The target was a Zn-ribbon domain-containing OB-fold protein from Actinomycetes.

Target sequence: MTYAPTSNATPQNLPDVTDPATAAFWEAAREHRLLAQKCDACGDLRYPATEICPRCWSDSQSWVPIAPTGELYSYVVYHRALDPSMKDEIPYVVGRVLTDDGVVFTVRLDVEPDEARVGMRLVASWNDVTDAVTLLRFAAP

Starting minibinder sequence: DFEYFYLDDYVVIYLHGYNPDDLDEELLAIILDKAKDYEYAEIDFDDDGNLVIYFKPRGKRKDR

Predicted structure:
Amino acid sequence: MTYAPTSNATPQNLPDVTDPATAAFWEAAREHRLLAQKCDACGDLRYPATEICPRCWSDSQSWVPIAPTGELYSYVVYHRALDPSMKDEIPYVVGRVLTDDGVVFTVRLDVEPDEARVGMRLVASWNDVTDAVTLLRFAAP
Amino acid sequence: DFEYFYLDDYVVIYLHGYNPDDLDEELLAIILDKAKDYEYAEIDFDDDGNLVIYFKPRGKRKDR
Repeated sequence: MTYAPTSNATPQNLPDVTDPATAAFWEAAREHRLLAQKCDACGDLRYPATEICPRCWSDSQSWVPIAPTGELYSYVVYHRALDPSMKDEIPYVVGRVLTDDGVVFTVRLDVEPDEARVGMRLVASWNDVTDAVTLLRFAAP
Repeated sequence: DFEYFYLDDYVVIYLHGYNPDDLDEELLAIILDKAKDYEYAEIDFDDDGNLVIYFKPRGKRKDR
């Protein structure tokens, strides 16, 4: 049931934006707004969505806006396409981005491999793939 | 089923029998967690379709 704006999302393999567990995230993404899941009991902010809070085990949660800024915590460079539709986009960077609110996202970066470095500042960037689907990425400010 | 070896300063890991679909979020998280000890990880496939991971060193460090 967990969603993820993963490195594997491609024009031919898009997330199910109607999944009730994550629809709010994808609706906000279309408006270029970044949300994270918040535990209603303990306030923990998290991503990806879970039904049960990993910190306090509450089953009550909501989606809240968070700052679309952060730093690159770690990254990998893909030199081979994982999907044939990606063959013209290699090499590309996928990274863990630690947002200023403390939420970690694993997403494709709009950063060239030779420009990427751990600790660099990043801001959310958005890939409007279709009228219904916008994917989260991060880029240099 | 994996094997690893050193190539110059790189740690190279071969994951036999892993196709692109086997690189799920859990495996990627493990790779990204390991990558914190290095500058970054590079993901590739060999001619037989095996998943290959290269861990790139940070800049030069002194031996002690």

Every structure and binding outcome described here was predicted by computation, and none was measured.

## Variant 1: Ile43Glu

Ile43, in the binder's third strand, lay against target Val76 and Tyr78, and its backbone hydrogen-bonded to that of target Val77 and His79. The predicted effect of Ile43Glu was weaker binding, so the starting design remained the running best.

The variant could not be placed reliably on the target. Burying a charge against hydrophobic side chains is costly, and here it probably unsettled the strand pairing too.

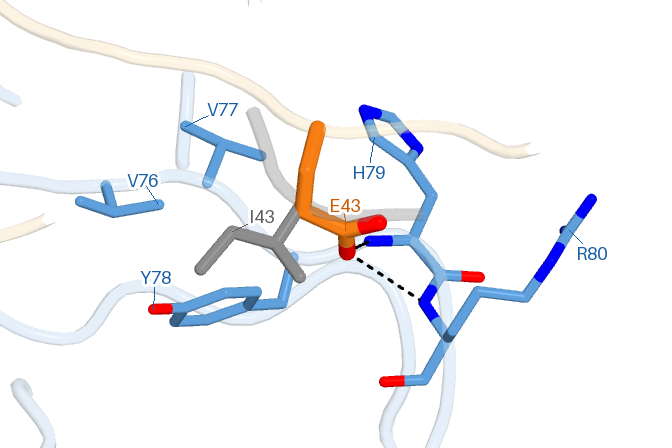
Ile43Glu beside target Val76, Val77, Tyr78 and His79, with the old side chain gray, the new one orange and target residues blue. Throughout, dashed lines are the polar contacts of just the one model drawn; the description keeps to bonds found in a majority of the models.

## Variant 2: Tyr40His

In the same binder strand, Tyr40 rested against target Tyr75. The Tyr40His variant's predicted affinity was higher than that of the running best, and the change was kept.

His40 preserved the contact and added a hydrogen bond to target Tyr75, while binder Glu42 came to touch target Val77. The smaller ring, with its polar nitrogens, seemed to suit a tyrosine partner.

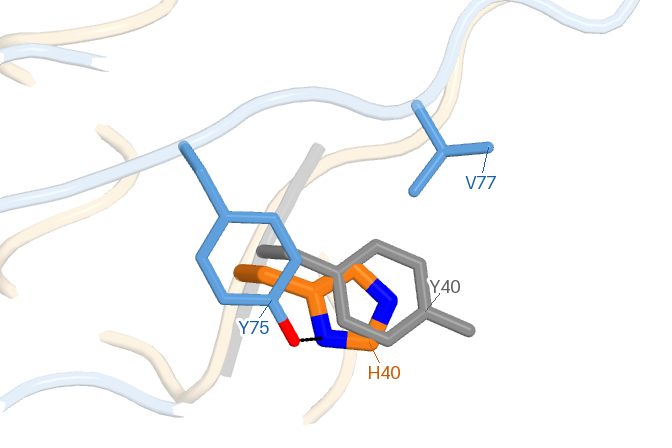
Tyr40His with target Tyr75 and Val77.

## Variant 3: Pro20Ile, Lys36Glu, Glu39Asp

Pro20, in a binder loop, touched target Leu82, and Lys36, in the binder's helix, touched target Tyr73. Glu39, in the third strand, only grazed target Tyr75 and Val118. Relative to the running best, Pro20Ile, Lys36Glu and Glu39Asp made a better predicted binder, and all were carried forward.

Ile20 reached target Ala81 as well as Leu82. Glu36 stayed against target Tyr73 and formed a salt bridge with target Arg96, while Asp39 remained peripheral. Replacing a positive charge with a negative one near an arginine plausibly helped, but so might the added hydrophobic contact, and neither was tested alone.

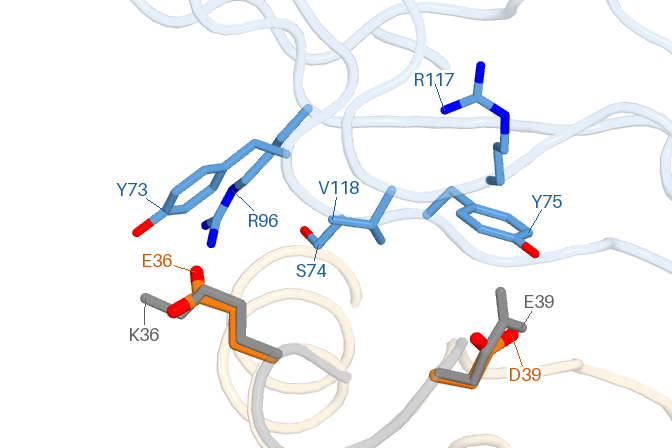
Lys36Glu and Glu39Asp with target Tyr73, Tyr75, Arg96 and Val118.

## Variant 4: Ala29Asp

Ala29, in the binder's helix, hydrogen-bonded to target Arg96 through its backbone. The Ala29Asp variant kept about the same predicted affinity and was not adopted.

Asp29 retained that bond and added a salt bridge to the same arginine. The attraction may have been offset by the cost of drawing charged groups out of water, particularly as binder Glu36 already supplied a countercharge.

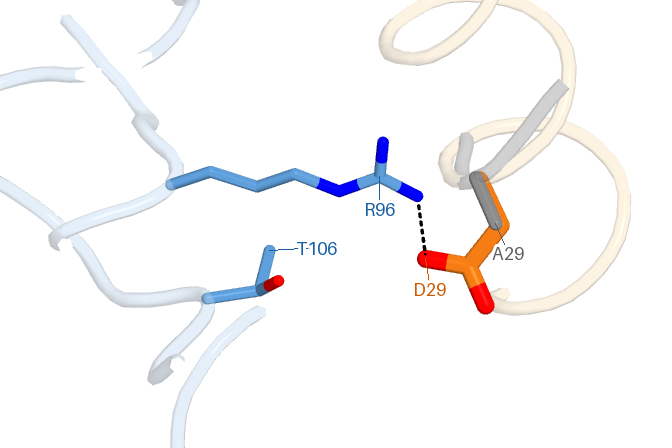
Ala29Asp with target Arg96 and Thr106.

## Variant 5: Glu25Lys, Leu32Val, Glu36Asp

These changes all fell in the binder's helix. Glu25 brushed target Thr6 and Asn8. Leu32 nestled among target Ser74, Tyr75, Val76 and Arg96, with a backbone hydrogen bond to the serine, and Glu36 engaged target Tyr73 and Arg96. Together, Glu25Lys, Leu32Val and Glu36Asp were predicted to be strongly affinity-lowering, and they were discarded.

No dependable bound arrangement emerged. Valine is shorter than leucine and less suited to a helix, and aspartate has less reach than glutamate. Either could have loosened the helix's hold, although the charge reversal may also have contributed.

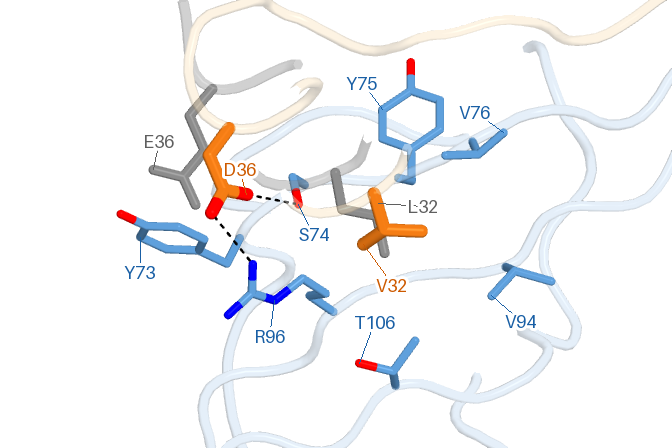
Leu32Val and Glu36Asp with target Tyr73, Ser74, Tyr75, Val76 and Arg96.

## Variant 6: His16Ile, Asn19Tyr, Glu25Phe

Binder loop residues His16 and Asn19 had no lasting contact with the target, and Glu25 only skimmed target Thr6 and Asn8. With His16Ile, Asn19Tyr and Glu25Phe, binding was expected to be neither much stronger nor much weaker, so the running best stood.

The new loop residues also went without partners, while Phe25 settled against target Pro5 and Thr106. That contact may have been too exposed to add much.

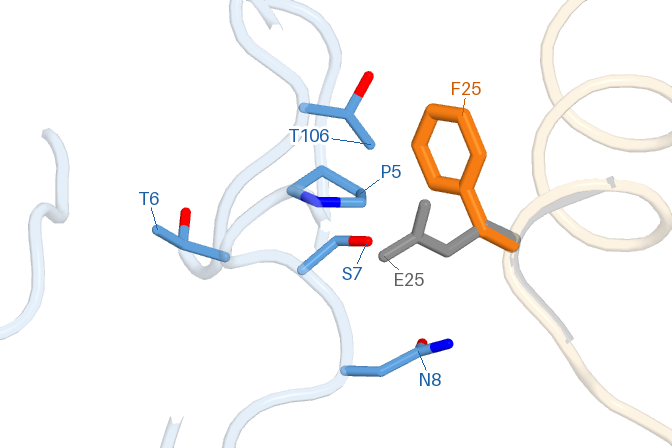
Glu25Phe with target Pro5, Thr6, Asn8 and Thr106.

## Variant 7: Asp21Glu, Ala29Asp, Pro57Leu, Lys62Ile

Ala29Asp returned alongside the binder loop changes Asp21Glu, Pro57Leu and Lys62Ile. Of the old residues, only Ala29 had a steady contact, its backbone bond to target Arg96. The variant's computed affinity was higher than that of the running best, which it replaced.

Asp29 again formed a salt bridge with target Arg96, and the loop positions still made no steady contact. Since Ala29Asp alone had been neutral, the contacts did not explain the gain. The loop changes may have acted through the binder's own conformation.

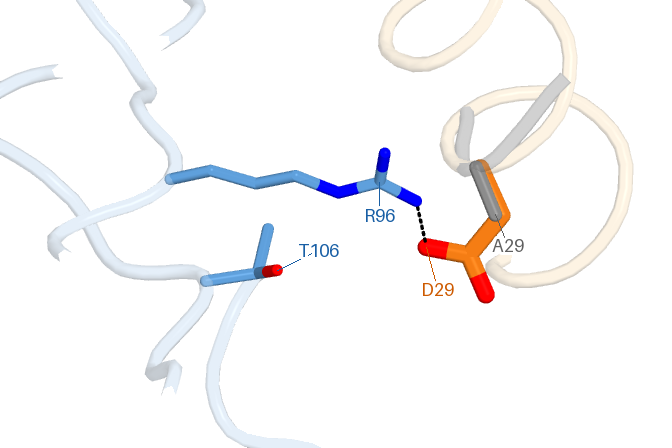
Ala29Asp in this combination, beside target Arg96 and Thr106.

## Variant 8: Glu26Phe, Glu36Gln, Asp39Glu, Glu42Phe

In the binder's helix, Glu26 had no regular partner, while Glu36 met target Tyr73 and Arg96. In its strand, Asp39 grazed target Tyr75 and Val118, and Glu42 touched target Val77 and hydrogen-bonded to target His79. The variant with Glu26Phe, Glu36Gln, Asp39Glu and Glu42Phe lost a great deal of predicted affinity and was dropped.

Gln36 still touched the tyrosine but lacked the salt bridge, and Phe42 lay against its predecessor's partners without the hydrogen bond. Binder Leu32 also lost touch with target Arg96, while contacts at positions 26 and 39 were unchanged. The missing polar interactions were a plausible cause, though their shares could not be separated.

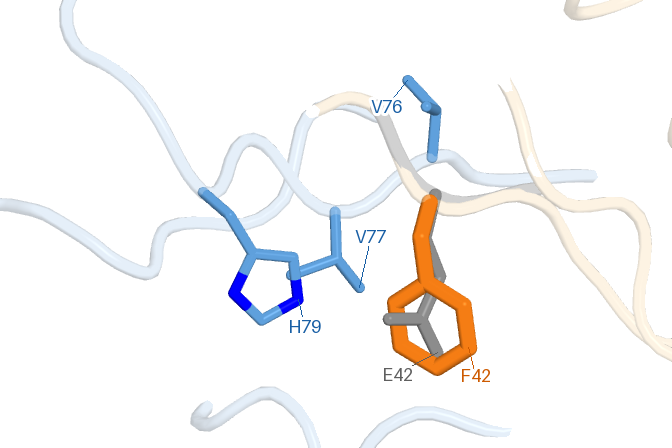
Glu42Phe with target Val76, Val77 and His79.

## Variant 9: Ile20Val

By now, binder Ile20 leaned only on target Leu82. Relative to the running best, Ile20Val made a roughly equivalent binder in the prediction, and isoleucine stayed.

Val20 held the same contact, suggesting that a slightly smaller hydrophobic side chain was enough in this loop.

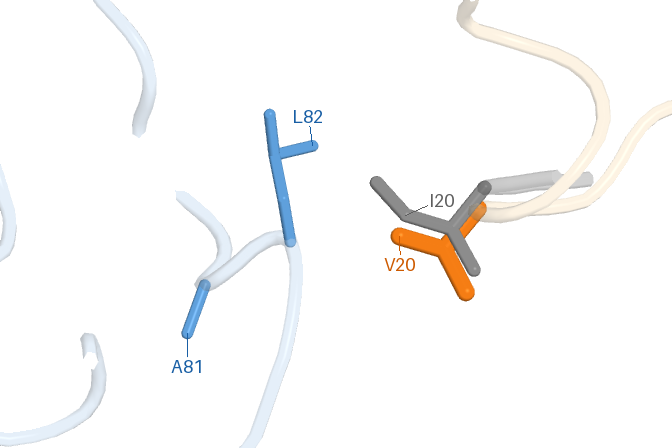
Ile20Val with target Ala81 and Leu82.

## Variant 10: Leu32Thr

Leu32Thr altered only the binder helix residue seated among target Ser74, Tyr75, Val76 and Arg96. The change was computed to be strongly affinity-lowering, and leucine was retained.

Thr32 still touched target Val76 and Arg96 but lost Tyr75 and Ser74, including the backbone hydrogen bond. Binder Asp29 let go of target Arg96, binder Leu23 moved from target Tyr78 to Leu82, and binder Leu28 picked up both of those residues. A small, polar, beta-branched side chain apparently could not fill the leucine's place, allowing the helix to shift.

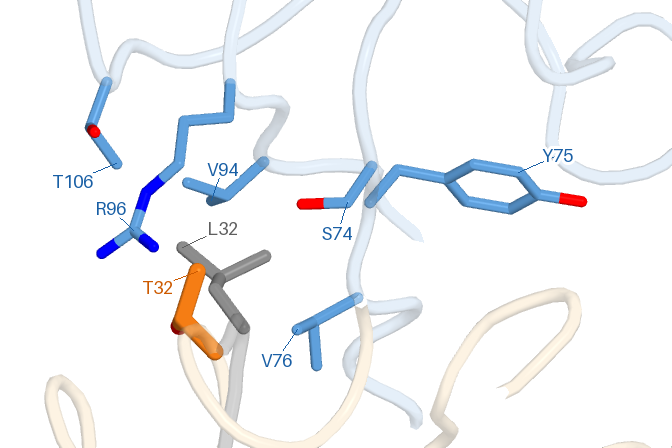
Leu32Thr with target Ser74, Tyr75, Val76 and Arg96.

## Variant 11: Ile20Met, Glu25Arg, Asp33Thr, Glu42Thr

In the running best, binder Ile20 touched target Leu82, and Glu25 now met target Pro5 and Asn8 and hydrogen-bonded to target Ser7. Binder Asp33, in the helix, formed a salt bridge with target Arg96, and Glu42 engaged target Val77 and His79. The expected effect of Ile20Met, Glu25Arg, Asp33Thr and Glu42Thr was weaker binding, and none was kept.

Met20 added target Ala81, but Arg25 only brushed the target. Thr33 made a hydrogen bond in place of the salt bridge, and Thr42 merely touched target His79. Several polar losses probably outweighed the extra hydrophobic contact.

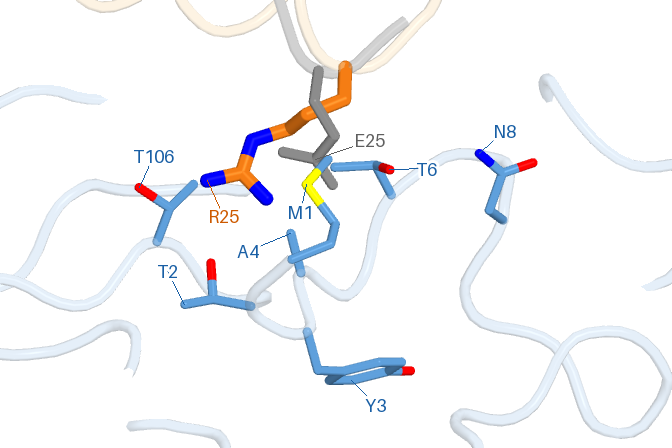
Glu25Arg with target Tyr3, Ala4, Asn8 and Thr106.

## Variant 12: Asp33Tyr

Binder Asp33, with its salt bridge to target Arg96, was next changed alone. The Asp33Tyr variant's modelled affinity was about the same as that of the running best, which stayed in place.

Tyr33 hardly reached the arginine, and binder Asp29 lost both its salt bridge and its backbone bond there. These aspartate contacts therefore seemed dispensable, perhaps because binder Glu36 still balanced the charge.

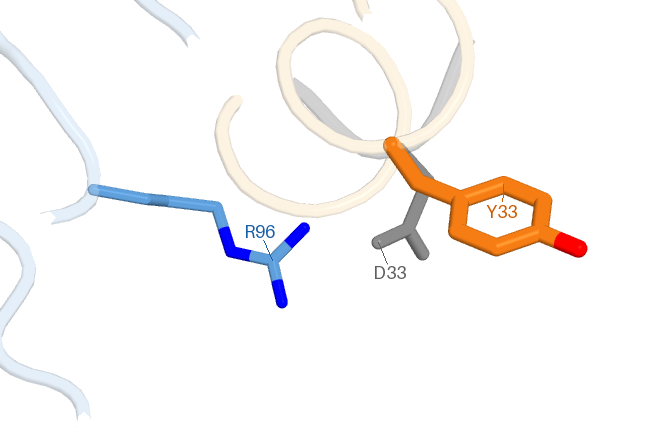
Asp33Tyr with target Arg96.

## Variant 13: Leu23Phe, Asp29Ile, Glu36Ala, His40Tyr

Binder loop residue Leu23 touched target Tyr78. Binder Asp29 and Glu36 paired with target Arg96, and His40 hydrogen-bonded to target Tyr75. Relative to the running best, Leu23Phe, Asp29Ile, Glu36Ala and His40Tyr made a poorer predicted binder, and the set was rejected.

Phe23 spanned target Tyr78 and Leu82. Ile29 touched target Thr106 and Ala36 still met target Tyr73, but neither could form a salt bridge, and Tyr40 lacked the hydrogen bond. Undoing the earlier gain at position 40 while removing these acids could have masked any benefit elsewhere.

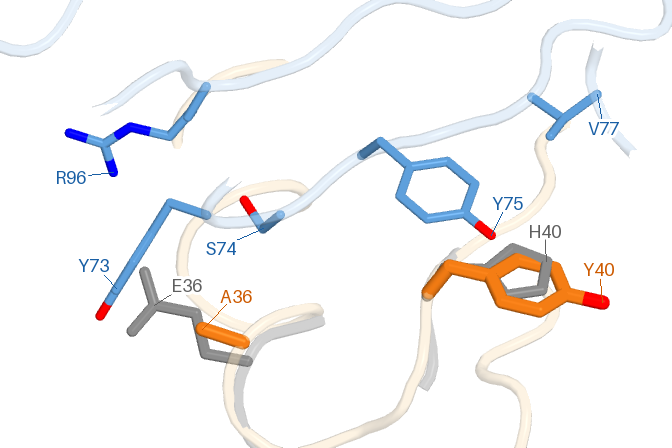
Glu36Ala and His40Tyr with target Tyr73, Tyr75 and Arg96.

## Variant 14: Leu32Ile, Glu36Met, Asp39Thr

Binder Leu32 sat against target Ser74 through Val76 and Arg96, Glu36 met target Tyr73 and Arg96, and Asp39 skimmed target Tyr75 and Val118. The combination of Leu32Ile, Glu36Met and Asp39Thr was predicted to be strongly affinity-lowering, leaving the running best unchanged.

The variant's position on the target was uncertain. Isoleucine matches leucine in size but, like valine and threonine, branches next to the backbone, so shape may have mattered as much as hydrophobicity. Losing the charge at position 36 was another possible cause.

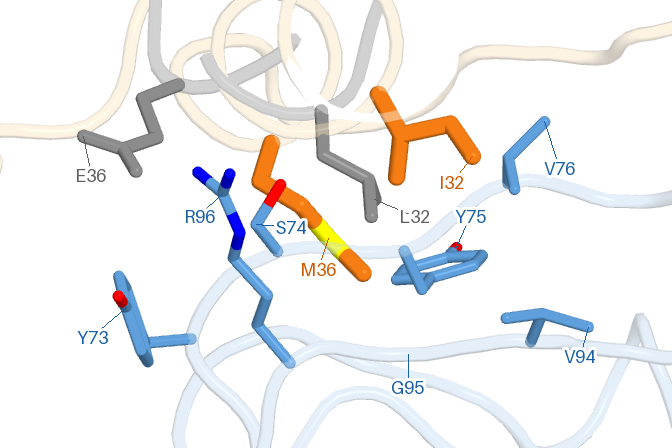
Glu36Met and Leu32Ile, laid onto the earlier design's pose, with target Tyr73, Ser74, Tyr75, Val76 and Arg96.

## Variant 15: Leu23Phe

Binder Leu23, which touched target Tyr78, was now changed by itself. The Leu23Phe variant gained predicted affinity and became the running best.

Phe23 again reached both target Tyr78 and Leu82. Binder Phe45 also met that leucine, and binder Leu28 took over from Ala41 against target Val76. The broad ring probably completed a hydrophobic cluster, a benefit that the accompanying changes in variant 13 had apparently hidden.

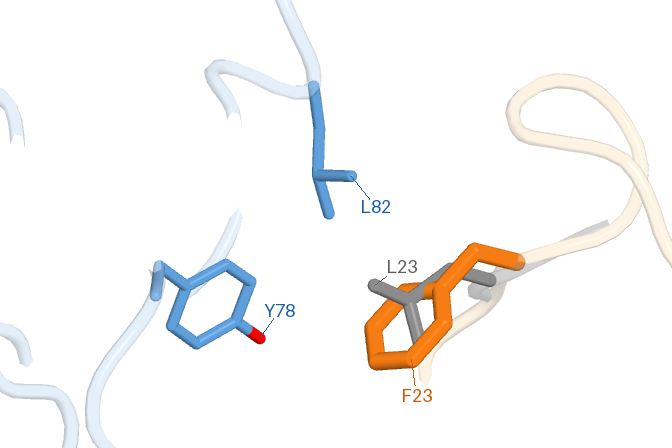
Leu23Phe with target Tyr78 and Leu82.

## Variant 16: Ile20Phe, Asp33Gln, Ile43Leu, Asp44Gln

Binder Ile20 touched target Leu82, and Asp33 paired with target Arg96. In the binder's strand, Ile43 lay against target Val76 and Tyr78, while Asp44 touched target His79 and formed a salt bridge with target Arg80. The predicted effect of Ile20Phe, Asp33Gln, Ile43Leu and Asp44Gln was weaker binding, and they were set aside.

Leu43 preserved the side-chain contacts and backbone pairing, but Phe20, Gln33 and Gln44 made only glancing contact. Since Asp33 had been replaceable before, the lost bridge to target Arg80 or a poor fit of Phe20 seemed likelier causes, though neither was isolated.

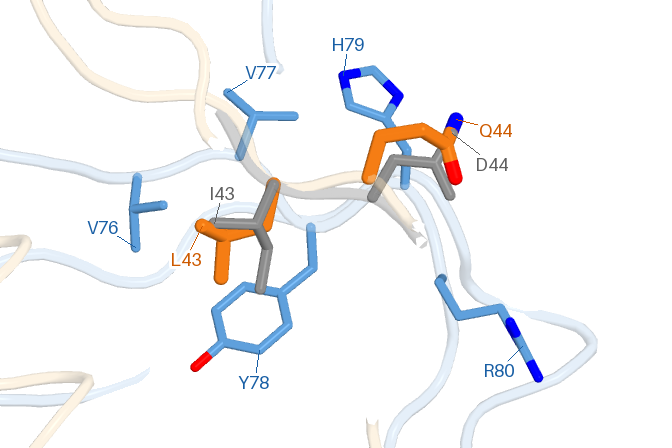
Ile43Leu and Asp44Gln with target Val76, Tyr78, His79 and Arg80.

## What the predictions favored

The best design overall was variant 15, predicted to bind far better than the start. It carried Pro20Ile, Asp21Glu, Leu23Phe, Ala29Asp, Lys36Glu, Glu39Asp, Tyr40His, Pro57Leu and Lys62Ile, and its interface was modelled with confidence.

Final sequence: DFEYFYLDDYVVIYLHGYNIEDFDEELLDIILDKAEDYDHAEIDFDDDGNLVIYFKLRGKRIDR

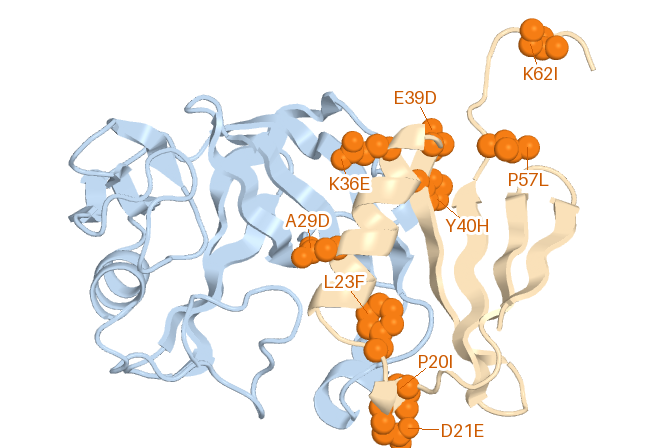
The final complex, with the target pale blue, the binder pale orange and side chains that differ from the start as orange spheres.

The predictions favored a binder strand paired with the target's backbone from Tyr75 to His79, through binder Ala41 and Ile43. Along it, they preferred histidine at position 40 and a hydrophobic side chain at 43. Binder Glu42 and Asp44 suited target His79 and Arg80, although they were only changed in combinations.

In the binder's helix, the predictions favored leucine at 32 and, less certainly, glutamate at 36 facing target Arg96, while acids at 29 and 33 appeared optional. Around target Tyr78 and Leu82, they favored a hydrophobic cluster of binder Phe23, Phe45 and either isoleucine or valine at 20.

The changes to avoid, by these predictions, were a negative charge at binder position 43, a beta-branched residue at 32, and the removal of several target-facing acids at once.